# Side-chain changes in a minibinder designed against BLOC-1 subunit 7

The target was biogenesis of lysosome-related organelles complex 1 (BLOC-1) subunit 7 from Cimicomorpha, modelled with this sequence: MDPETGSTNTSLEDKTDDFCENPTRDSLAEGLMSVLKPTIDQLDERVRTTRVSQLELKQQLESLSEDLKNITYEQNSPLDLEVYSQKLLNSRHKITVVSNILQAAQGID

The starting design was a 92-residue minibinder: EEEEAEEAIEEFFEIIEEIFDLAAELIALKAKFKKGGDPSKKKSLKKRIKNLQKVAERLLAELAALKGVDDDEVVVERPQKKKKVSKKVLSD

A model of the two together, with the target as the first chain:
């Protein structure tokens, strides 16, 4: 019992806080990735759903623009409808450009 | 990289706001443009504008959720289209 003369209270074992330090860093990293993976997968699903909605929006813009052009042509309408048709097509183009930038930045496609 | 993605998301919000403004103008214009037109086409056009607004609103909500997951702490004040879009529209 010689080592217990002052070590009995070493149950404080501050070294045990090191239990996740050097030799287990790779294991800790794997554990952390396992916890994060469901969140990352959920984010990927949300991005995919957003991409589908972006494509639907682009299709709706194009379809509406074509309808406006047809109405203008049939009714010999003022230039105002043509202006709105062009604005819709411009918005569709802007969405396409920004969507491509977002895809490249995230590497989701 | 991540800065590019966030900037692209912000551009998306602005583009969608422009789309809401265009839809409102088209609805107002459609009311003026009632007379000799085909009633079936007018009804179809209103339905298409309404569908466009629904898809845009859904996309706004999805983009806000994506932004919250990426940069939650900084943009806690959700950029709801009611708060930001209407004030921006009035400024312009």
């Amino acid at each position: 019992m010689d080592p217990e003369t002052g070590s009995t209270n070493t149950s404080l074992e501050d070294k045990t806080d090191d239990f996740c330090e050097n030799p287990t860093r790779d294991s800790l990293a794997e554990g952390l990735m396992s916890v994060l993976k469901p969140t990352i997968d959920q984010l990927d699903e949300r991005v995919r759903t957003t991409r589908v909605s972006q494509l639907e929006l682009k299709q709706q813009l194009e379809s509406l623009s074509e309808d406006l052009k047809n109405i203008t042509y049939e009714q010999n309408s003022p230039l105002d409808l043509e202006v709105y048709s062009q604005k819709l097509l411009n918005s569709r183009h802007k969405i396409t450009v920004v969507s491509n930038i977002l895809q490249a930045a995230q590497g989701i496609d | 990289e991540e800065e590019e993605a966030e900037e692209a998301i912000e551009e998306f919000f602005e583009i969608i706001e422009e789309i809401f403004d265009l839809a409102a103008e088209l609805i107002a214009l459609k009311a003026k443009f009632k007379k000799g037109g085909d009633p079936s086409k007018k009804k179809s056009l209103k339905k298409r504008i309404k569908n466009l607004q629904k898809v845009a609103e859904r996309l706004l909500a999805e983009l806000a959720a994506l932004k919250g997951v990426d940069d939650d702490e900084v943009v806690v004040e959700r950029p709801q289209k009611k708060k930001k879009v209407s004030k921006k529209v009035l400024s312009d």

The site was helical and spanned roughly target residues 43 to 106. Binder helix 1 lay mainly along target Y84 to L102, and binder helix 2 along target L43 to E74. All structures and binding effects described here were predicted by computation, and none was measured in a laboratory. Each candidate was made from the current lead and compared with it.

## Hydrophobic contacts along both helices

The first candidate combined F12L and E62A. In helix 1, F12 had packed against target Q54, I95, V98 and S99; in helix 2, E62 had touched target T49 and hydrogen-bonded to S53. The variant's predicted grip on the target was tighter than before, and it became the current lead. L12 kept to target I95 and V98, while A62 lay against T49 and T50. Smaller side chains may have let the helices settle more comfortably, but this comparison could not apportion the credit.

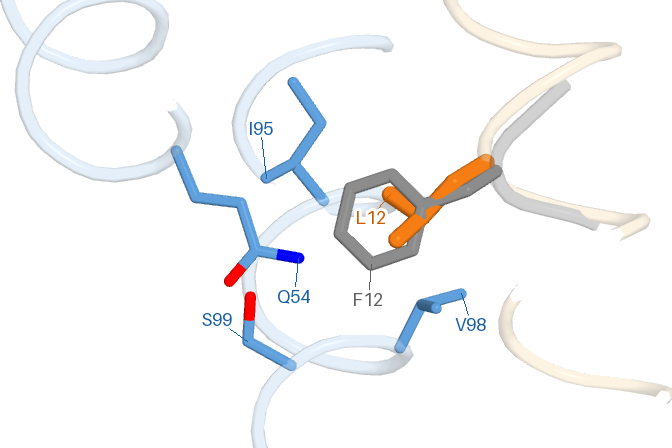
F12L beside target Q54, I95, V98 and S99, with the old side chain in gray, the new one in orange and target residues in blue. In every panel, a dashed line is a polar contact in that particular model; the text follows the consensus of the predictions, so the two can differ.

L52I altered a helix 2 leucine that rested on target Q60 and L61. The modelled grip loosened, and the lead was kept. The variant could not be placed reliably on the target, so its contacts offered no explanation. Isoleucine branches closer to the backbone than leucine does and may have fitted poorly here.

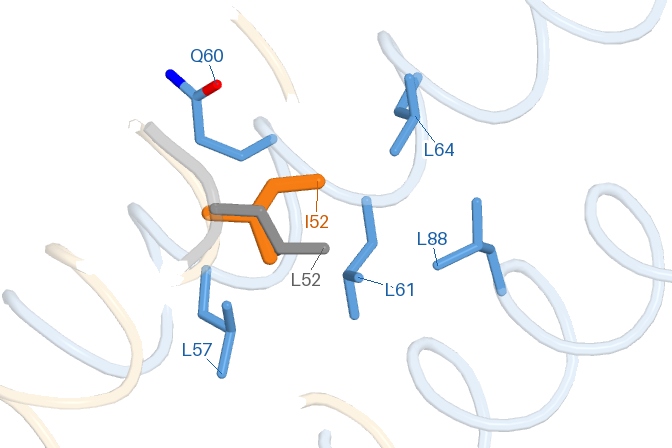
L52I with target L57, Q60, L61, L64 and L88.

L66E put a charge near the end of helix 2, where leucine had contacted target R46 and V47. Predicted affinity turned out essentially unchanged, and L66 stayed. The glutamate hydrogen-bonded to target Q106, which perhaps offset the lost packing.

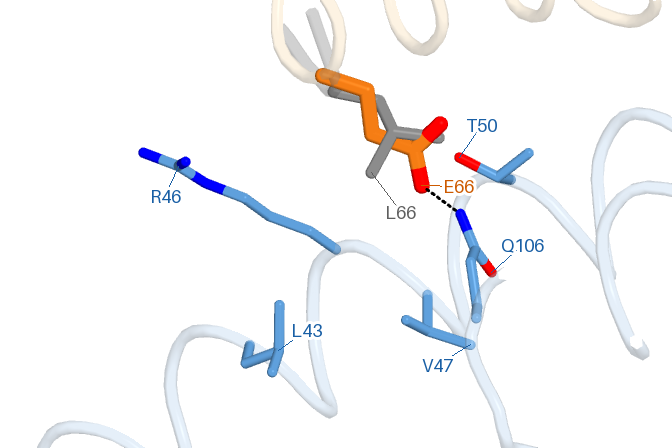
L66E with target L43, R46, V47, T50 and Q106.

## The surface around target Y84 and the middle of helix 2

L26I changed a helix 1 residue lying against target L68 and Y84. By the model's reckoning, the variant was a stronger binder than the current lead, which it replaced. I26 kept the same partners. In helix 2, binder R48 gained contact with target L64 but lost its hydrogen bond to S63, and binder L52 reached target L57. The new shape may have slightly reseated the binder on this hydrophobic surface.

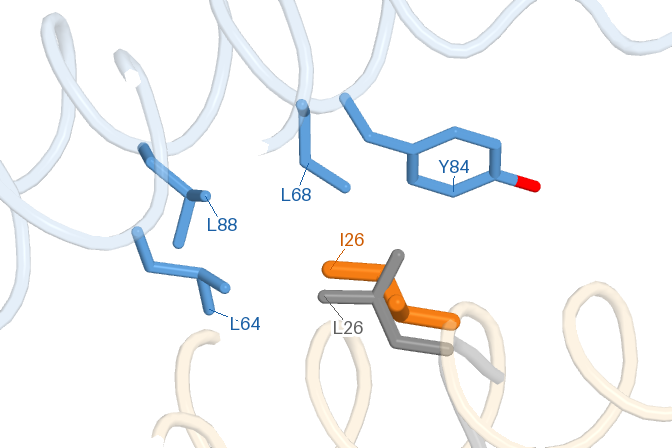
L26I with target L64, L68, Y84 and L88.

E25R reversed the charge of a helix 1 glutamate that both packed against target Y84 and hydrogen-bonded to it. Our calculations indicated that it strongly disfavored complex formation, and it was discarded. No dependable binding geometry emerged. A carboxylate readily accepts a hydrogen bond from a tyrosine hydroxyl, a role that arginine probably could not fill.

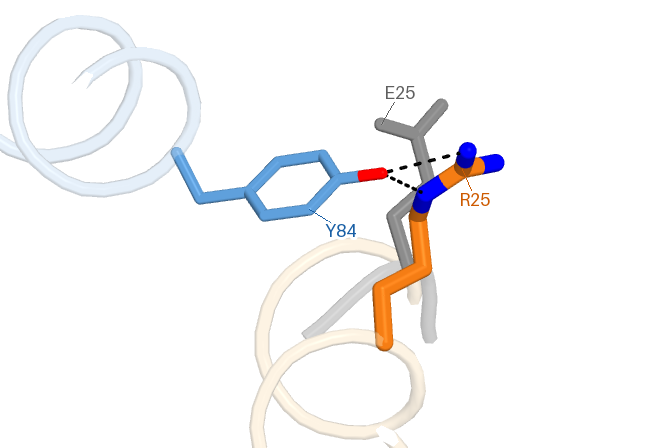
E25R beside target Y84.

S44I introduced a hydrophobic side chain at a helix 2 position that had no consistent contact with the target. Our model estimated that it did not appreciably change binding, and it was not adopted. I44 likewise found no steady partner, so the added bulk probably had nothing to bury itself against. Binder L52 lost contact with target L57, at no evident cost.

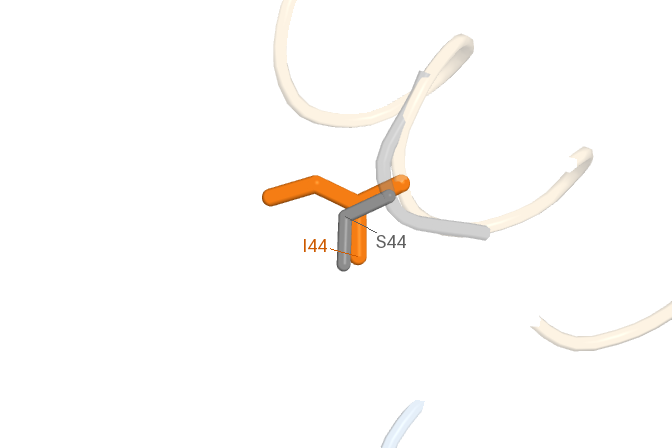
S44I, with no target residue near enough to be drawn.

F33K was then paired with L52I. F33, in the loop after helix 1, had touched target I71 and L79, and L52 had touched target L57, Q60 and L61. The variant's computed grip was far looser than before, so neither mutation was kept. Its position on the target was uncertain. L52I alone had been unfavorable in an earlier lead, and replacing an aromatic contact with a charge may have compounded the damage, although F33K was never tested separately.

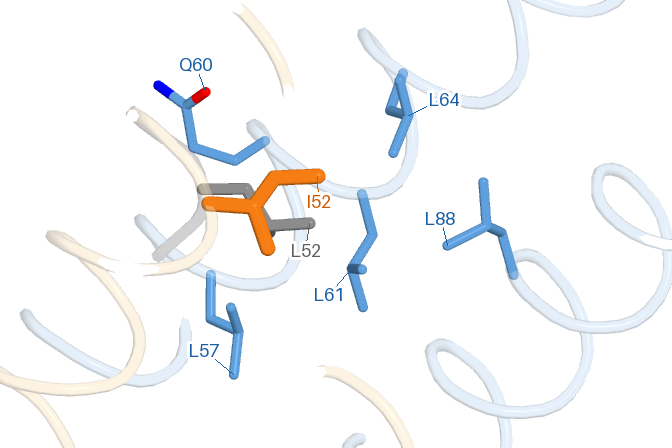
The L52I mutation of this pair, with target L57, Q60, L61, L64 and L88.

E25L replaced the glutamate bonded to target Y84 with a nonpolar residue. The predicted grip loosened sharply, and E25 remained. Again no trustworthy arrangement was found. Since both leucine and arginine fared badly, the likelier cause was loss of the glutamate's own interaction, rather than positive charge alone.

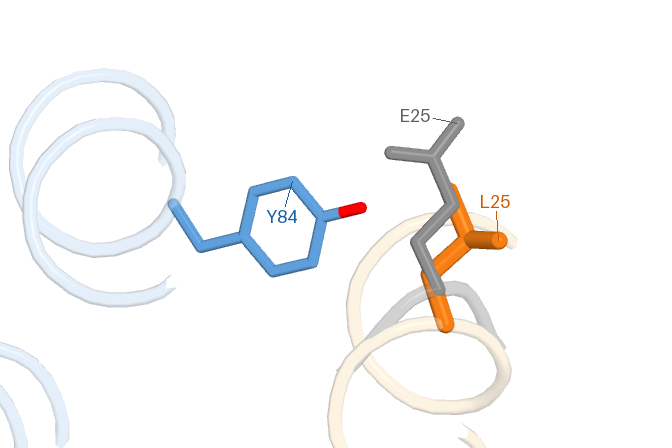
E25L beside target Y84.

L12F restored the original aromatic residue where leucine contacted target I95 and V98. Computed affinity turned out lower, and L12 was retained. F12 touched target Q54, S99 and L102 as well as I95 and V98, so broader contact did not mean a better fit; the ring may have crowded the site. This reversal supported a contribution from F12L in the first candidate, while leaving that of E62A unresolved.

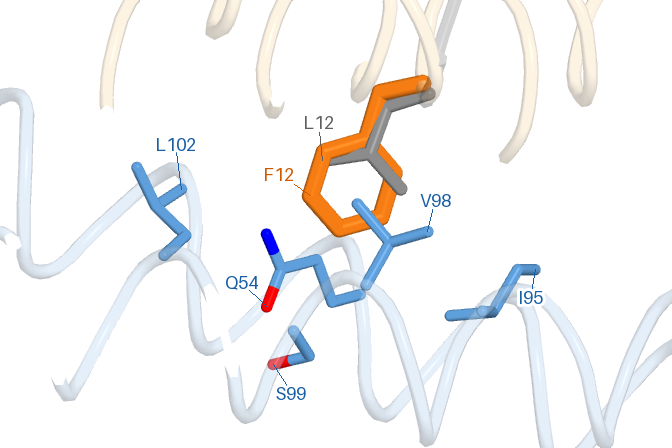
L12F with target Q54, I95, V98, S99 and L102.

L52W and R58T were introduced together in helix 2. L52 had packed against target L57, Q60 and L61, and R58 had formed a salt bridge with target E56. By the model's reckoning, this was a much weaker binder than the current lead, and it was set aside. It could not be positioned with confidence. Tryptophan may have been too bulky, and threonine could not supply the salt bridge, but the two effects were not separable.

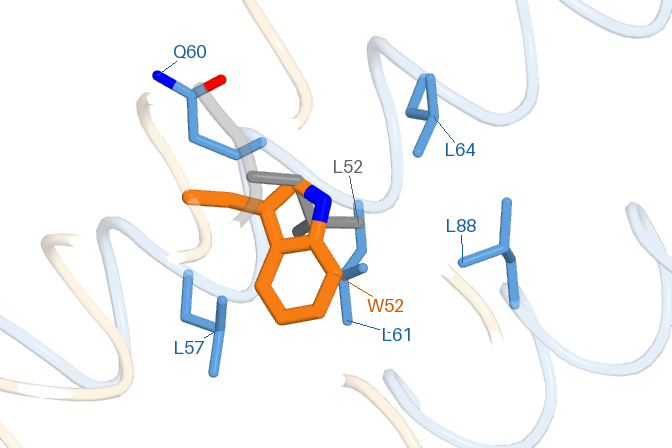
L52W with target L57, Q60, L61, L64 and L88.

## The N-terminus and the contacts near target L81 and S53

E1S changed the binder's N-terminal residue, which had only grazed target A105. Our calculations indicated that it favored complex formation, and the variant became the current lead. S1 formed a backbone-to-backbone hydrogen bond with target A105, while binder L52 lost contact with target L57. The serine side chain did not make this bond, so any benefit was probably indirect, perhaps from a smaller, uncharged residue letting the chain approach.

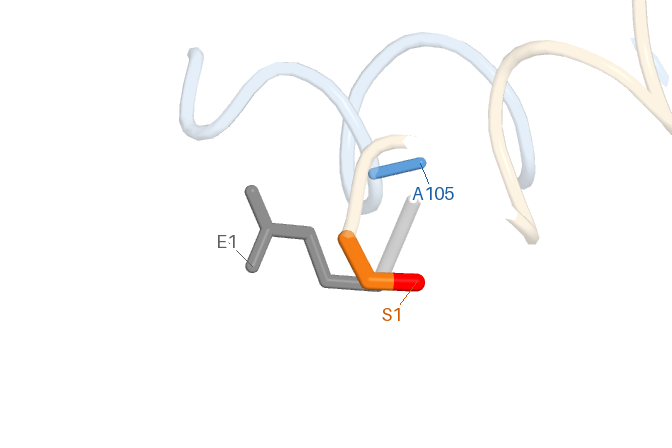
E1S beside target A105.

L29F enlarged a helix 1 residue that rested on target Y84. Our model estimated that it diminished binding, and it was not carried forward. F29 reached target D80 and L81 in addition to Y84, but the hydrogen bond between binder E25 and target Y84 disappeared. The ring may have disturbed that bond, consistent with the sensitivity of position 25.

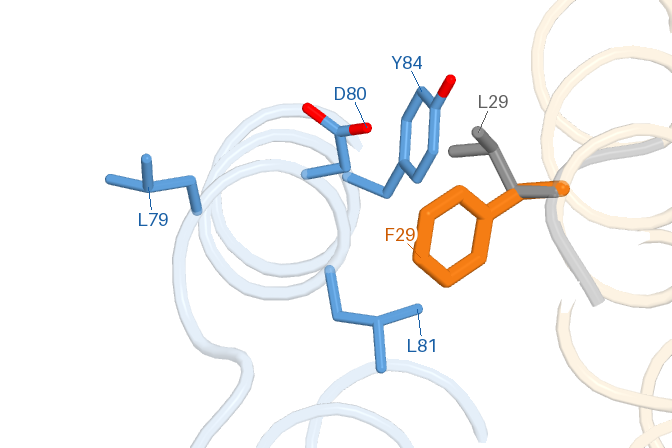
L29F with target L79, D80, L81 and Y84.

L59T placed a small polar residue in helix 2, where leucine had lain against target S53 and Q54. The variant's modelled grip was tighter than before, making it the new lead. T59 hydrogen-bonded to the backbone of target S53 and packed against S53 and L57. Binder I16 gained contact with target L57 and the backbone of binder A62 bonded to target T50, although binder L45 lost target L68. Threonine, with both a hydroxyl and a methyl group, probably suited this partly polar patch and allowed a closer approach.

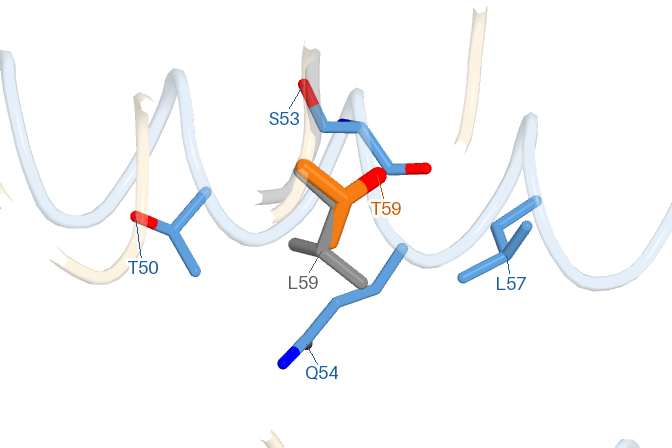
L59T with target T50, S53, Q54 and L57.

## The start of helix 2, the center of helix 1 and the tail

K41P replaced a lysine near the start of helix 2 that formed a salt bridge with target E74. The predicted grip neither tightened nor loosened, and K41 was kept. P41 touched target I71, and binder L45 regained target L68. This packing may have compensated for the salt bridge, and proline is often tolerated in a helix's first turn.

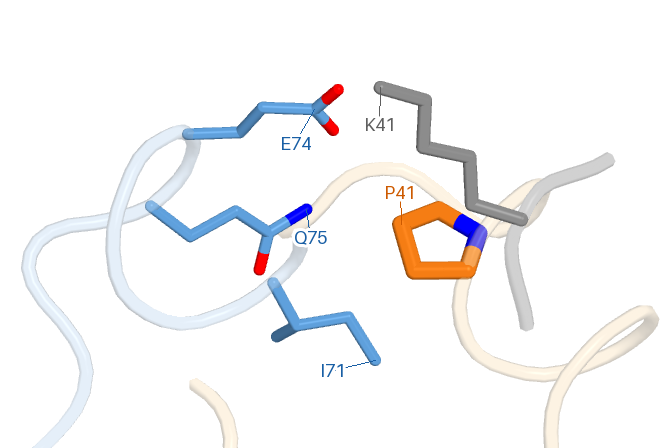
K41P with target I71, E74 and Q75.

L22I altered a helix 1 leucine lying against target Y84 and K87. Modelled affinity turned out about the same, and the lead stood. I22 contacted target K87 and L88 instead. Binder T59 gained further hydrogen bonding to target S53, while binder V69 lost target R46. Either aliphatic shape appeared able to fill this position.

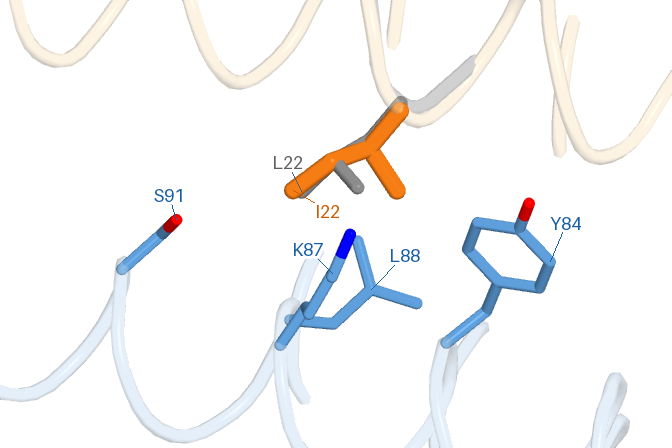
L22I with target Y84, K87, L88 and S91.

L22K put a positive charge at the same position, in place of the leucine touching target Y84 and K87. By the model's reckoning, the variant was a far weaker binder than the current lead, and it was dropped. No reliable complex was obtained. Given that isoleucine was tolerated, the likely problem was a charge forced into a largely hydrophobic contact beside target K87.

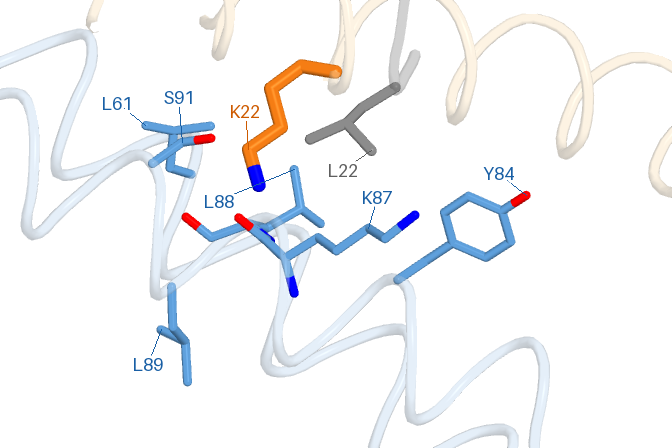
L22K laid onto the earlier design's pose, with target L61, Y84, K87, L88, L89 and S91.

V74K changed a loop residue beyond helix 2 that had no persistent target contact. Our calculations indicated that it was roughly neutral toward complex formation, and V74 remained. The lysine also made no lasting contact, which probably explained the indifference.

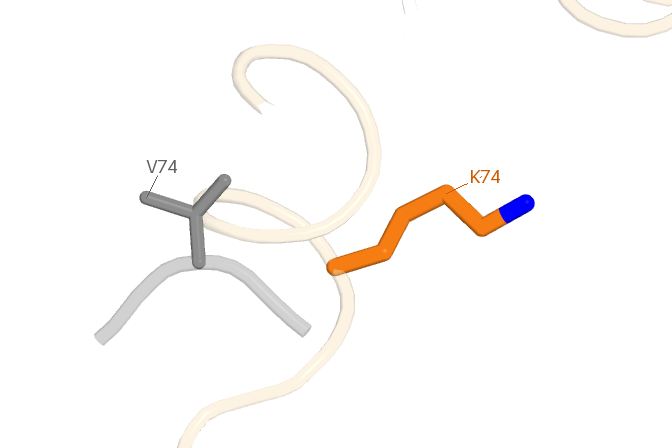
V74K, with the old binder laid onto the new pose and no target residue close enough to be drawn.

## The resulting interface

The best design overall carried E1S, F12L, L26I, L59T and E62A. It was predicted to bind far better than the starting design, with a confidently modelled interface, although the bond from binder S1 to target A105 was no longer among its contacts.

Its sequence was: SEEEAEEAIEELFEIIEEIFDLAAEIIALKAKFKKGGDPSKKKSLKKRIKNLQKVAERTLAALAALKGVDDDEVVVERPQKKKKVSKKVLSD

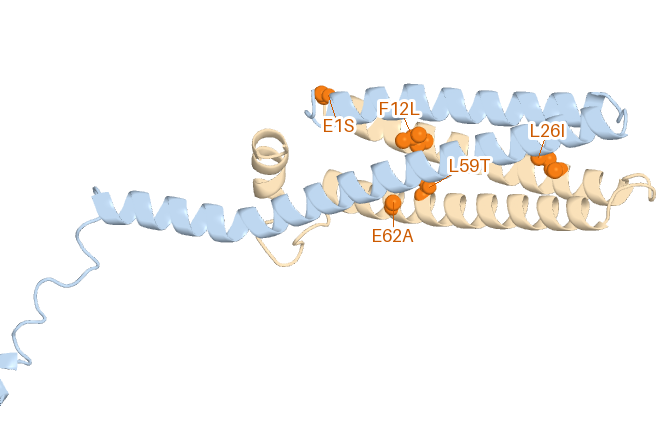
The whole final complex, with the target in pale blue, the binder in pale orange and side chains that differ from the start as orange spheres.

The predictions favored medium-sized aliphatic side chains against the target's hydrophobic surface: binder L12 against target I95 and V98, leucine or isoleucine at binder position 22, I26 and L29 around target Y84, and L52 against target Q60 and L61. Among polar residues, they favored binder E25 bonded to target Y84, T59 bonded to target S53, and serine over glutamate at the N-terminus. Binder E18, R48 and R58 retained salt bridges to target K94, D67 and E56, respectively, but none was tested alone. Binder positions 41, 44, 66 and 74 tolerated the substitutions tried.

On these predictions, the changes to avoid were phenylalanine at binder position 12 or 29, lysine at 22, replacement of E25, and isoleucine at 52. Overall, the modelled target favored well-fitted side chains and well-placed hydrogen bonds over added bulk.